# Fitting an antibody to Hsp15, side chain by side chain

An arginine projects from a strand of Hsp15, offering a positive charge at its tip and a long stalk for other side chains to lean on. It lies within the site that an antibody Fv was designed to cover on this ribosome-associated heat shock protein from Sphingorhabdus.

Target sequence: MRIDKLLFFLRLAKSRSLALSWAEAGHIRLNGRRIEKGSAAVRIGDIITMPLGDAVLTLKLLSVPVRRGPASEAQLFYQRID

Starting design: VH: QVQLQESGPGLVKPSETLSLTCTVSGGSISSINYYWGWIRQPPGKGLEWIGSIYYTGTAEYNPSLKSRVTISVDTSKNQFSLKMNSMTAADTAVYYCARLRKLASGGDPLALHEFFDYWGQGTLVTVSS VL: QSALTQPPSVSGAPGQRVAISCTGSSANIGAGFGVHWYQQLPRTAPKLLIYGNNKRPSGVPDRFSGSQSGTSASLVITGLQPEDEADYFCQSLDKSLDSLVFGTGTKVTVL

Predicted structure:
């Protein structure tokens, strides 16, 4: 799944275009590697590190969402790791 | 407190491979929030980033050095290592290991700041026949 | 060609103010990767002095301050002391070089 679509479905970005701009800005790491493309492929078990507000979010993807559901549903797809 | 210590030979012959190890104490190398880096400094000169590794084994390299550099991690020994092939006199430097930390800038646009918060004392590597 | 350029040296008398510039580009400082500063005392390893443009780690005196504007940054030392005589390096990430980059370094001399 594309990382820009994933961030939108997980409700971490309020639009897919915002998620794309975050990826292209180069401030996201996927399994420790810095990415610059919204098309970067994300799989179950991947670790994503990114800024969110004034915090660093580190998450592990538990399953792949198929839609942008409500916030309670979105939180079931990943585990926040501090 | 986390401490880092470089170890390895101080003398390497031209064309041979440098092998250095960094031992981490006072903390775990398997931290999800930190990366582990190698930086070098030729005598009397500036700092050059060589590469960094995440505890899962994913490494990133300075593209100017990537063709001859390998960084690895051994989580069971709490260590990470540097190998650099085809050494020349231009590679004579103090080699440092360091911990890379990440912080959000806070704001819009979102930004991730990456910097080295703890450094080893460094080890001089001389390339000479 | 360094991605981050610093003056080779600056000097000041004890108690004076010195400033060290770090000149970058839209690929590094201007892309929001921040500027971090290291102090390297003679014959020692670098030590983190400023991170995230203007934040001090615990134990760093408040006479050290950092700022960033556009594609450039500055480290200011007020109340200069003899123990501040060291080399100072800025650091950022450069997205076009795909590399963490250090500045050319500045030697601070206390007169």
């Amino acid at each position: 799944m594309r990382i820009d679509k994933l961030l939108f479905f997980l409700r971490l970005a309020k639009s897919r275009s915002l998620a794309l701009s975050w990826a292209e800005a180069g401030h996201i790491r996927l399994n420790g590697r810095r990415i610059e493309k919204g098309s970067a492929a994300v799989r179950i078990g991947d670790i994503i590190t990114m800024p969110l507000g004034d915090a660093v979010l580190t998450l592990k993807l538990l399953s792949v969402p198929v839609r942008r559901g409500p916030a309670s549903e979105a939180q079931l797809f990943y585990q926040r790791i501090d | 407190q986390v401490q880092l210590q470089e170890s390895g030979p101080g003398l390497v012959k031209p064309s041979e491979t440098l092998s250095l190890t960094c031992t981490v104490s006072g903390g775990s190398i398997s931290s999800i929030n930190y990366y582990w880096g190698w930086i070098r400094q030729p005598p009397g000169k500036g700092l050059e980033w060589i590469g960094s590794i995440y505890y899962t084994g994913t490494a990133e390299y300075n593209p100017s050095l990537k063709s001859r550099v390998t960084i690895s991690v051994d989580t069971s020994k709490n260590q990470f290592s540097l190998k650099m092939n085809s050494m020349t006199a231009a590679d004579t430097a103090v080699y440092y290991c360091a911990r890379l930390r990440k912080l959000a800038s806070g704001g819009d646009p979102l930004a991730l700041h990456e910097f080295f918060d703890y450094w080893g004392q460094g080890t001089l590597v001389t390339v000479s026949s | 060609q360094s991605a981050l350029t610093q003056p080779p040296s600056v000097s000041g008398a004890p108690g004076q103010r010195v400033a060290i510039s770090c000149t970058g580009s839209s690929a590094n400082i201007g892309a929001g990767f921040g500027v971090h500063w290291y102090q390297q005392l003679p014959r020692t390893a670098p030590k983190l002095l400023i991170y995230g443009n203007n934040k001090r780690p615990s134990g760093v005196p408040d006479r050290f301050s950092g700022s960033q504007s556009g594609t450039s940054a500055s480290l200011v030392i007020t109340g200069l002391q003899p123990e501040d005589e060291a080399d100072y390096f800025c650091q950022s990430l450069d997205k076009s070089l795909d590399s963490l980059v250090f500045g050319t370094g500045t030697k601070v001399t206390v007169l």

HC and LC mark the antibody's heavy and light chains, each numbered sequentially rather than by an antibody scheme. All structures and changes in binding described here came from computation, not experiment. Each trial was made on, and compared with, the working design, meaning the best one up to that point.

## Trial 1: HC Lys102, LC Phe33 and LC Lys95

Three mutations came together: HC lysine 102 to phenylalanine, LC phenylalanine 33 to histidine and LC lysine 95 to tyrosine. HC Lys102, in CDR-H3, had rested against that arginine, target Arg29. LC Phe33 had covered target Gly26 and His27, and LC Lys95 had hydrogen-bonded to the backbone of target Glu24.

The modelled interface deteriorated sharply. The antibody could not be placed reliably, and no single mutation could be blamed.

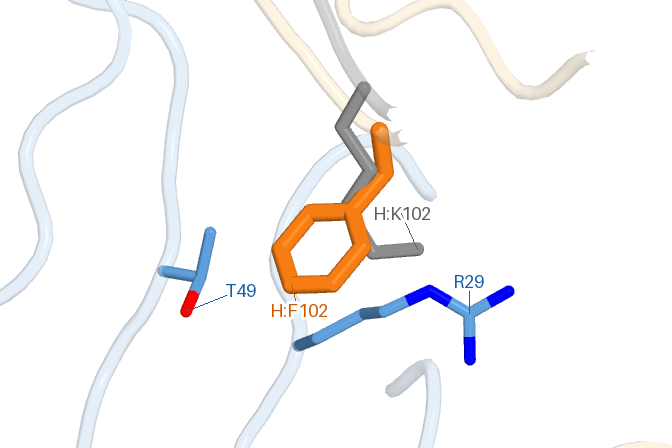
HC lysine 102 to phenylalanine, overlaid on the starting pose near target Arg29 and Thr49, with the old side chain gray, the new one orange and target residues blue. Only one of the repeated predictions is pictured each time, with dashes for its possible hydrogen bonds; a bond that most other predictions lack is treated as absent in the text.

## Trial 2: LC Phe33

LC phenylalanine 33 to histidine was then made alone, changing the CDR-L1 ring that lay on target Gly26 and His27.

The modelled interface deteriorated, and the pose was again uncertain. A smaller, more polar ring may cover this loop less well.

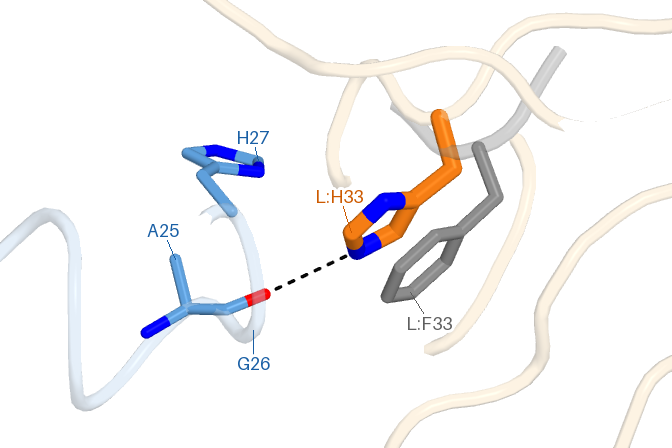
LC phenylalanine 33 to histidine, beside target Ala25, Gly26 and His27.

## Trial 3: HC Lys102

HC lysine 102 to valine replaced the side chain that lay against target Arg29, positive charge beside positive charge.

A large improvement in the modelled interface made this the working design. Valine only grazed target Val56, and some packing shifted elsewhere. The gain probably came from removing repulsion at an arginine already paired with HC Glu60 and Glu114. Phenylalanine had also removed the charge in trial 1, but with more bulk and alongside other mutations.

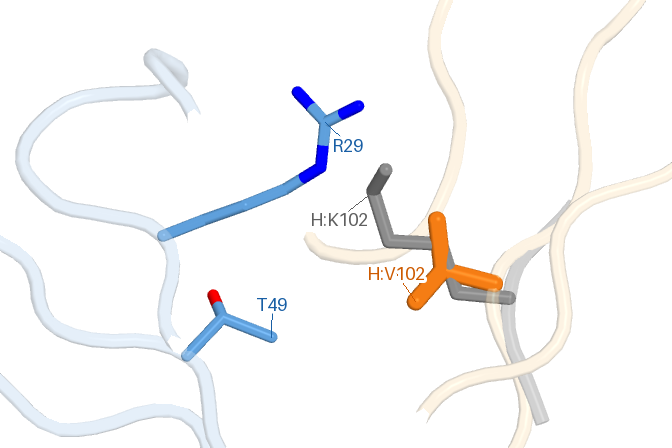
HC lysine 102 to valine, near target Arg29 and Thr49.

## Trial 4: HC Ala104

HC alanine 104 to proline altered a CDR-H3 residue tucked against target Pro51 and Ala55.

The modelled interface deteriorated badly. Proline touched target Asp54, Ala55 and Val56, while HC Leu112 lost its backbone hydrogen bond to target His27. The rigid ring may have reshaped the loop enough to disturb that bond.

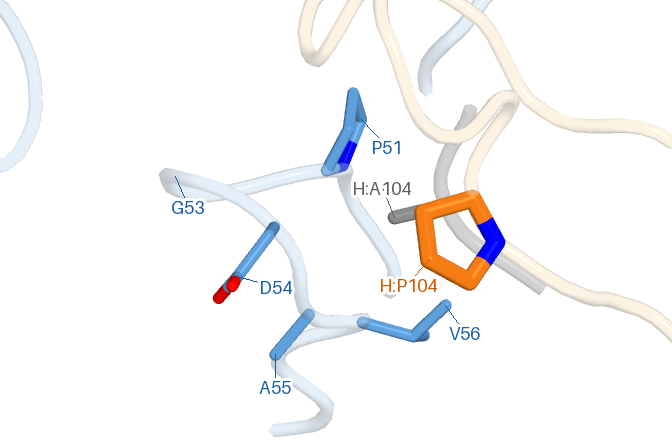
HC alanine 104 to proline, with target Pro51 and the stretch from Gly53 to Val56.

## Trial 5: HC Thr58, HC Ala104 and LC Phe33

This trial combined HC threonine 58 to valine, HC alanine 104 to proline and LC phenylalanine 33 to tyrosine. The threonine had hydrogen-bonded to the backbone of target Asn31 and leaned on target Arg33. The alanine had met target Pro51 and Ala55, and the phenylalanine target His27.

Here the modelled interface deteriorated steeply, leaving no dependable pose. Proline had already been costly alone, so this said little about its companions.

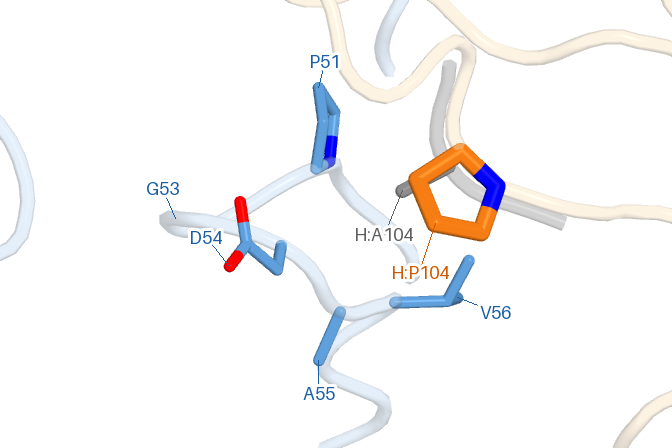
HC alanine 104 to proline, near target Pro51, Asp54, Ala55 and Val56.

## Trial 6: HC Gly106

HC glycine 106 to arginine added a long side chain where CDR-H3 had brushed target Gly53 and Asp54.

The modelled interface deteriorated greatly, even though the arginine formed a salt bridge with target Asp54. Glycine allows backbone shapes and close approaches that other residues resist, which may have mattered more than the charge pair.

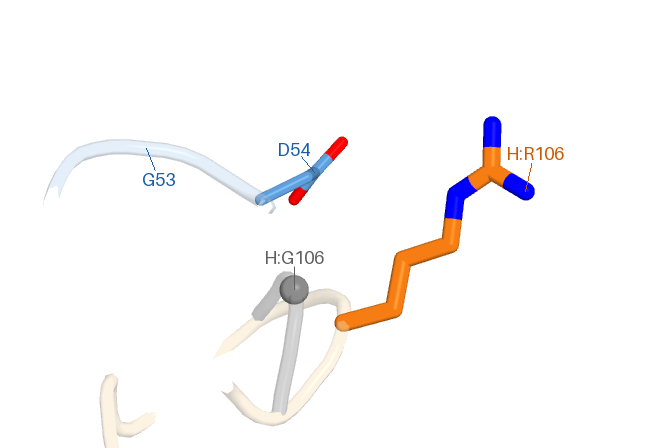
HC glycine 106 to arginine, facing target Gly53 and Asp54.

## Trial 7: HC Asn33, LC Ala31 and LC Lys95

The mutations were HC asparagine 33 to aspartate, LC alanine 31 to lysine and LC lysine 95 to threonine. The asparagine had hydrogen-bonded to target Thr58, and the alanine's backbone to target His27. The lysine had bonded to the backbone of target Glu24 while touching target Ala25 and Glu36.

Together they made the modelled interface deteriorate severely, and no trustworthy pose emerged. Each altered a hydrogen-bonding position, but their separate costs remained unknown.

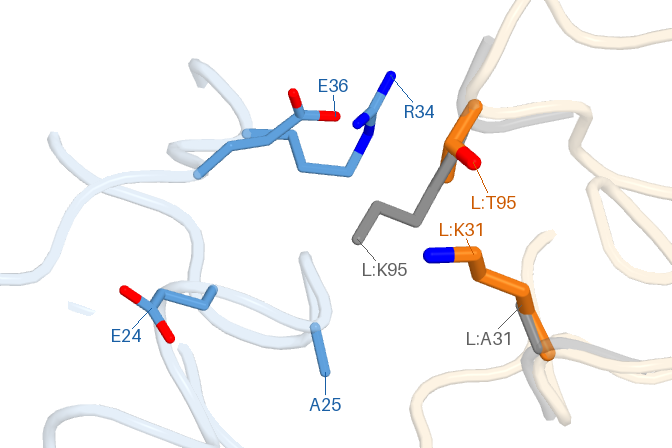
LC lysine 95 to threonine and LC alanine 31 to lysine, with target Glu24, Ala25, Arg34 and Glu36.

## Trial 8: HC Tyr55, HC Thr56 and LC Asp98

HC tyrosine 55 to isoleucine and HC threonine 56 to glutamate accompanied LC aspartate 98 to proline. Both HC residues had skimmed target Ile47, the threonine also reaching target Asn31. The aspartate had formed a salt bridge with target Arg34, close to the like-charged target Glu36.

The modelled interface deteriorated by a wide margin. Isoleucine and proline made no lasting contact, and glutamate only grazed target Ile47. Losing the salt bridge and stiffening CDR-L3 may have contributed, though neither was tested alone.

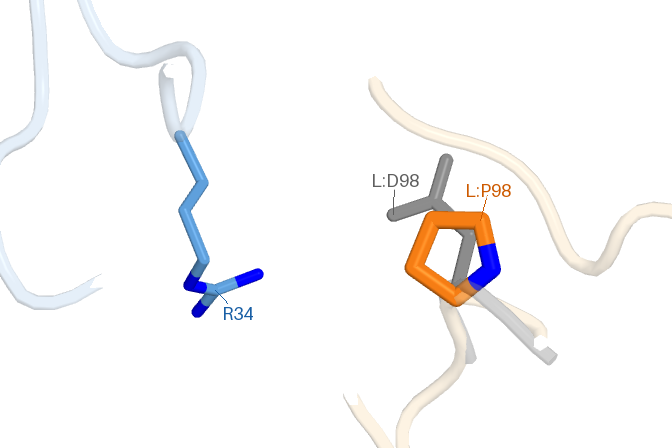
LC aspartate 98 to proline, near target Arg34.

## Trial 9: HC Ile32

HC isoleucine 32 to valine trimmed a carbon from a CDR-H1 side chain resting on target Thr58, Ile81 and Asp82.

The modelled interface improved greatly, and the mutation joined the working design. Valine kept the same partners, while LC Asp98 no longer sat close to target Glu36. A smaller side chain may have fitted more easily, but the contacts did not explain so large a gain.

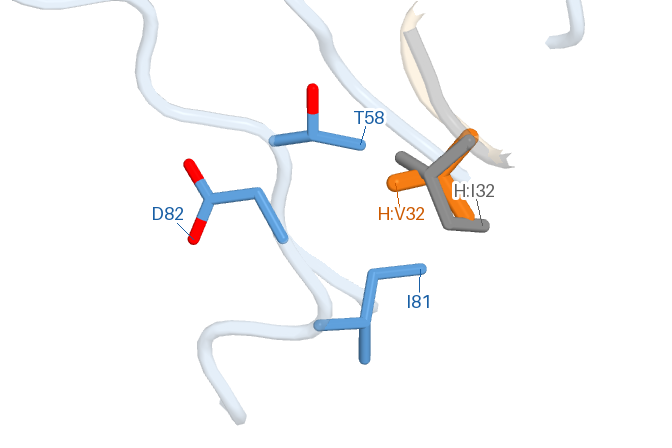
HC isoleucine 32 to valine, against target Thr58, Ile81 and Asp82.

## Trial 10: HC Tyr54

HC tyrosine 54 to valine removed a CDR-H2 ring that had spread over target Asn31, Gly32 and Ile47.

The modelled interface deteriorated. Valine kept only a faint touch on target Gly32, and was probably too short to cover the same surface.

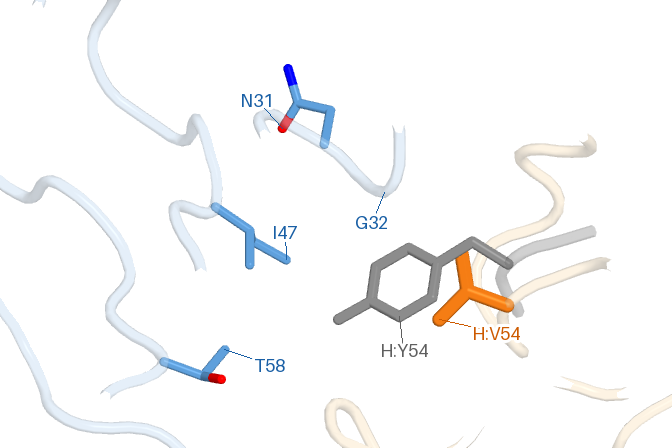
HC tyrosine 54 to valine, with target Asn31, Gly32, Ile47 and Thr58.

## Trial 11: HC Asn33

HC asparagine 33 to tyrosine exchanged the amide that hydrogen-bonded to target Thr58 for an aromatic ring.

Alone, it made the modelled interface deteriorate drastically, with no reliable placement. Taken with the aspartate in trial 7, this suggested a preference for a compact, neutral hydrogen-bonding group.

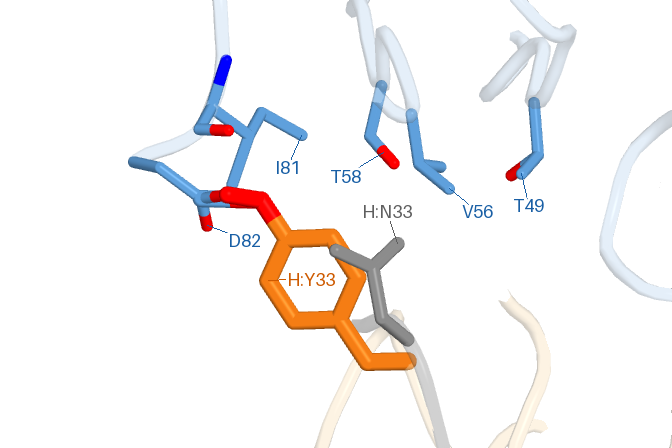
HC asparagine 33 to tyrosine, near target Thr49, Val56, Thr58, Ile81 and Asp82.

## Trial 12: HC Thr58, HC Ala111 and LC Phe33

HC threonine 58 to valine and LC phenylalanine 33 to tyrosine returned, now with HC alanine 111 to leucine. The threonine had bonded to the backbone of target Asn31 and touched target Arg33, while the other two had rested on target His27.

The result was a large deterioration in the modelled interface. Valine still met target Arg33 but lacked the hydroxyl for the bond. Leucine stayed on target His27, and tyrosine bonded to the backbone of target Ala25. HC Leu112 lost its backbone bond to target His27, so crowding there and the missing hydroxyl were both plausible causes.

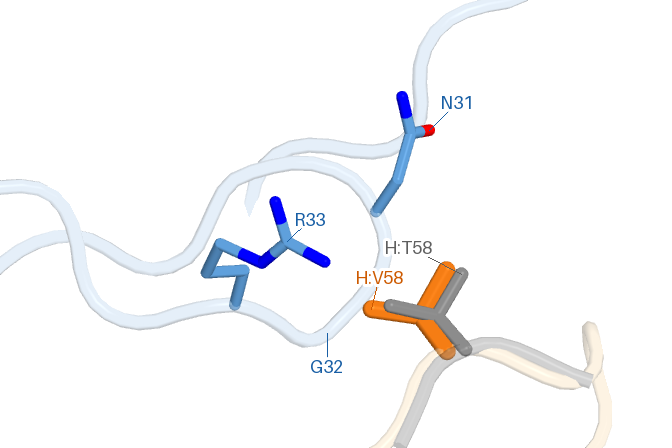
HC threonine 58 to valine, beside target Asn31, Gly32 and Arg33.

## Trial 13: HC Leu103, HC Asp108 and HC Ala111

CDR-H3 received HC leucine 103 to threonine, HC aspartate 108 to arginine and HC alanine 111 to glycine. The leucine had grazed target Val56, the aspartate had no persistent partner, and the alanine had rested on target His27.

The modelled interface improved, and all three were carried forward. Threonine still grazed target Val56, arginine found no regular partner, and glycine lightly touched target His27 and Pro51. The loop may have settled more comfortably, but the contacts offered no clear explanation, and the credit could not be divided.

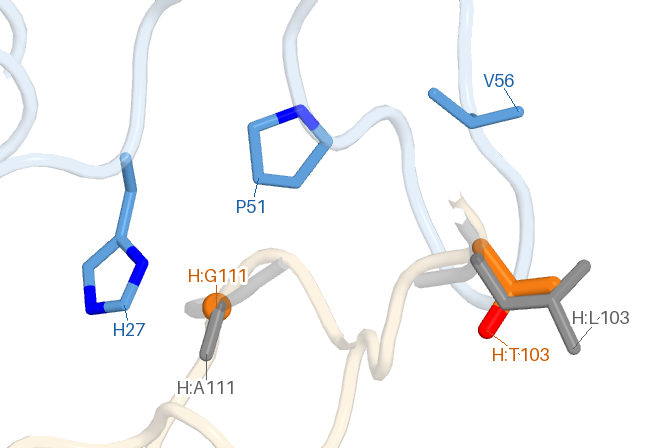
HC alanine 111 to glycine and HC leucine 103 to threonine, with target His27, Pro51 and Val56.

## Trial 14: HC Tyr55

HC tyrosine 55 to arginine put a charge where the ring had just reached target Ile47.

The modelled interface deteriorated. Arginine made the same faint contact, while HC Val32 lost touch with target Asp82 and HC Glu114 gained a salt bridge to target Arg34. A charge may suit this hydrophobic neighbor poorly, though the contacts left the cause unclear.

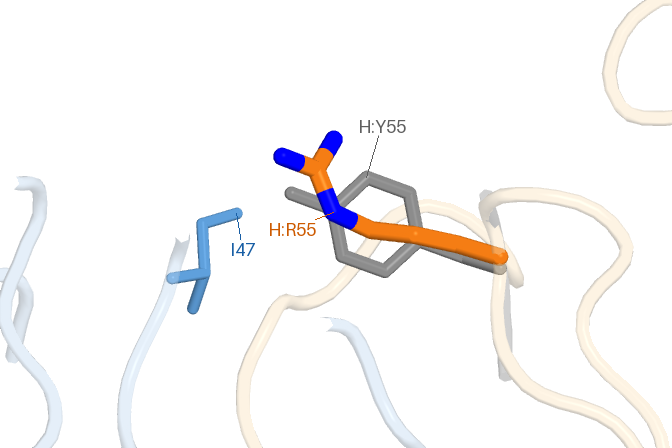
HC tyrosine 55 to arginine, near target Ile47.

## Trial 15: LC Leu93

LC leucine 93 to glutamine made a polar residue of one that had leaned on target Arg34.

The modelled interface was essentially unchanged, so the working design kept leucine. Glutamine preserved the packing and added a hydrogen bond, while the salt bridge to target Arg34 passed from LC Asp98 to HC Glu114. Gains and losses apparently balanced.

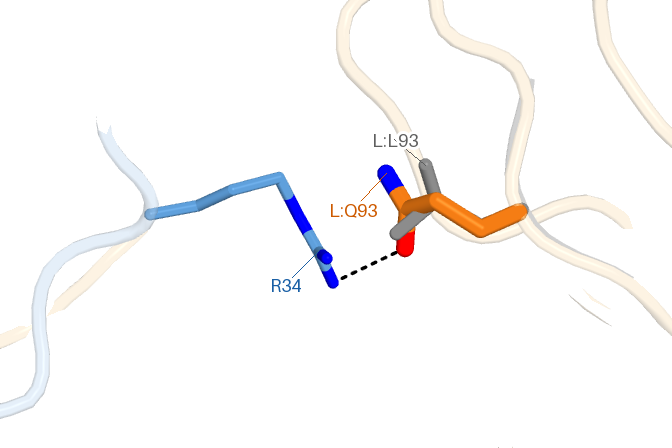
LC leucine 93 to glutamine, beside target Arg34.

## The resulting design

The best design came from trial 13, with HC Val32, Val102, Thr103, Arg108 and Gly111 and an unchanged LC. Its modelled interface was confidently predicted and far better than the starting one.

Final design: VH: QVQLQESGPGLVKPSETLSLTCTVSGGSISSVNYYWGWIRQPPGKGLEWIGSIYYTGTAEYNPSLKSRVTISVDTSKNQFSLKMNSMTAADTAVYYCARLRVTASGGRPLGLHEFFDYWGQGTLVTVSS VL: QSALTQPPSVSGAPGQRVAISCTGSSANIGAGFGVHWYQQLPRTAPKLLIYGNNKRPSGVPDRFSGSQSGTSASLVITGLQPEDEADYFCQSLDKSLDSLVFGTGTKVTVL

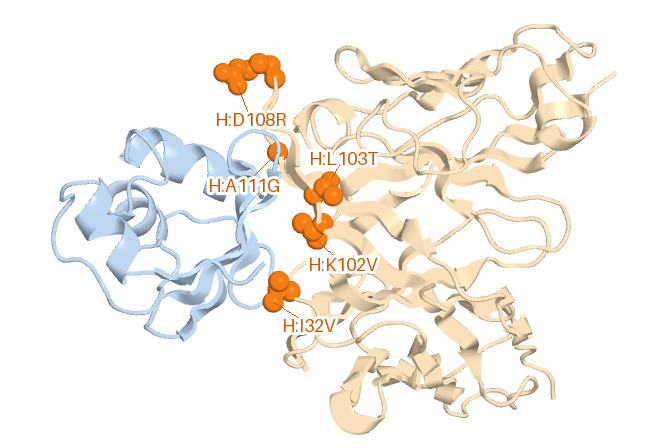
The final complex, with the target pale blue, the antibody pale orange and the mutated side chains as orange spheres.

## What this target wants

The predictions favored acidic partners for target Arg29, supplied by HC Glu60 and Glu114, with a small, neutral valine at HC 102. Target Arg34 paired with LC Asp98 and accepted either leucine or glutamine at LC 93.

Around target His27, the favored arrangement kept LC Phe33, a tiny residue at HC 111, and backbone hydrogen bonds from HC Leu112 and LC Ala31. Nearby, HC Leu110 covered target Trp22 and Pro51, and LC Lys95 bonded to the backbone of target Glu24. The target loop at Asn31 and Gly32 suited the broad ring of HC Tyr54 and the hydroxyl of HC Thr58. At target Thr58, the models preferred compact partners: valine at HC 32 and asparagine at HC 33.

The predictions argued against positive charge at HC 102 or 55, bulk at HC 33, histidine at LC 33, proline at HC 104, and trading HC Gly106 for arginine, even with a salt bridge on offer.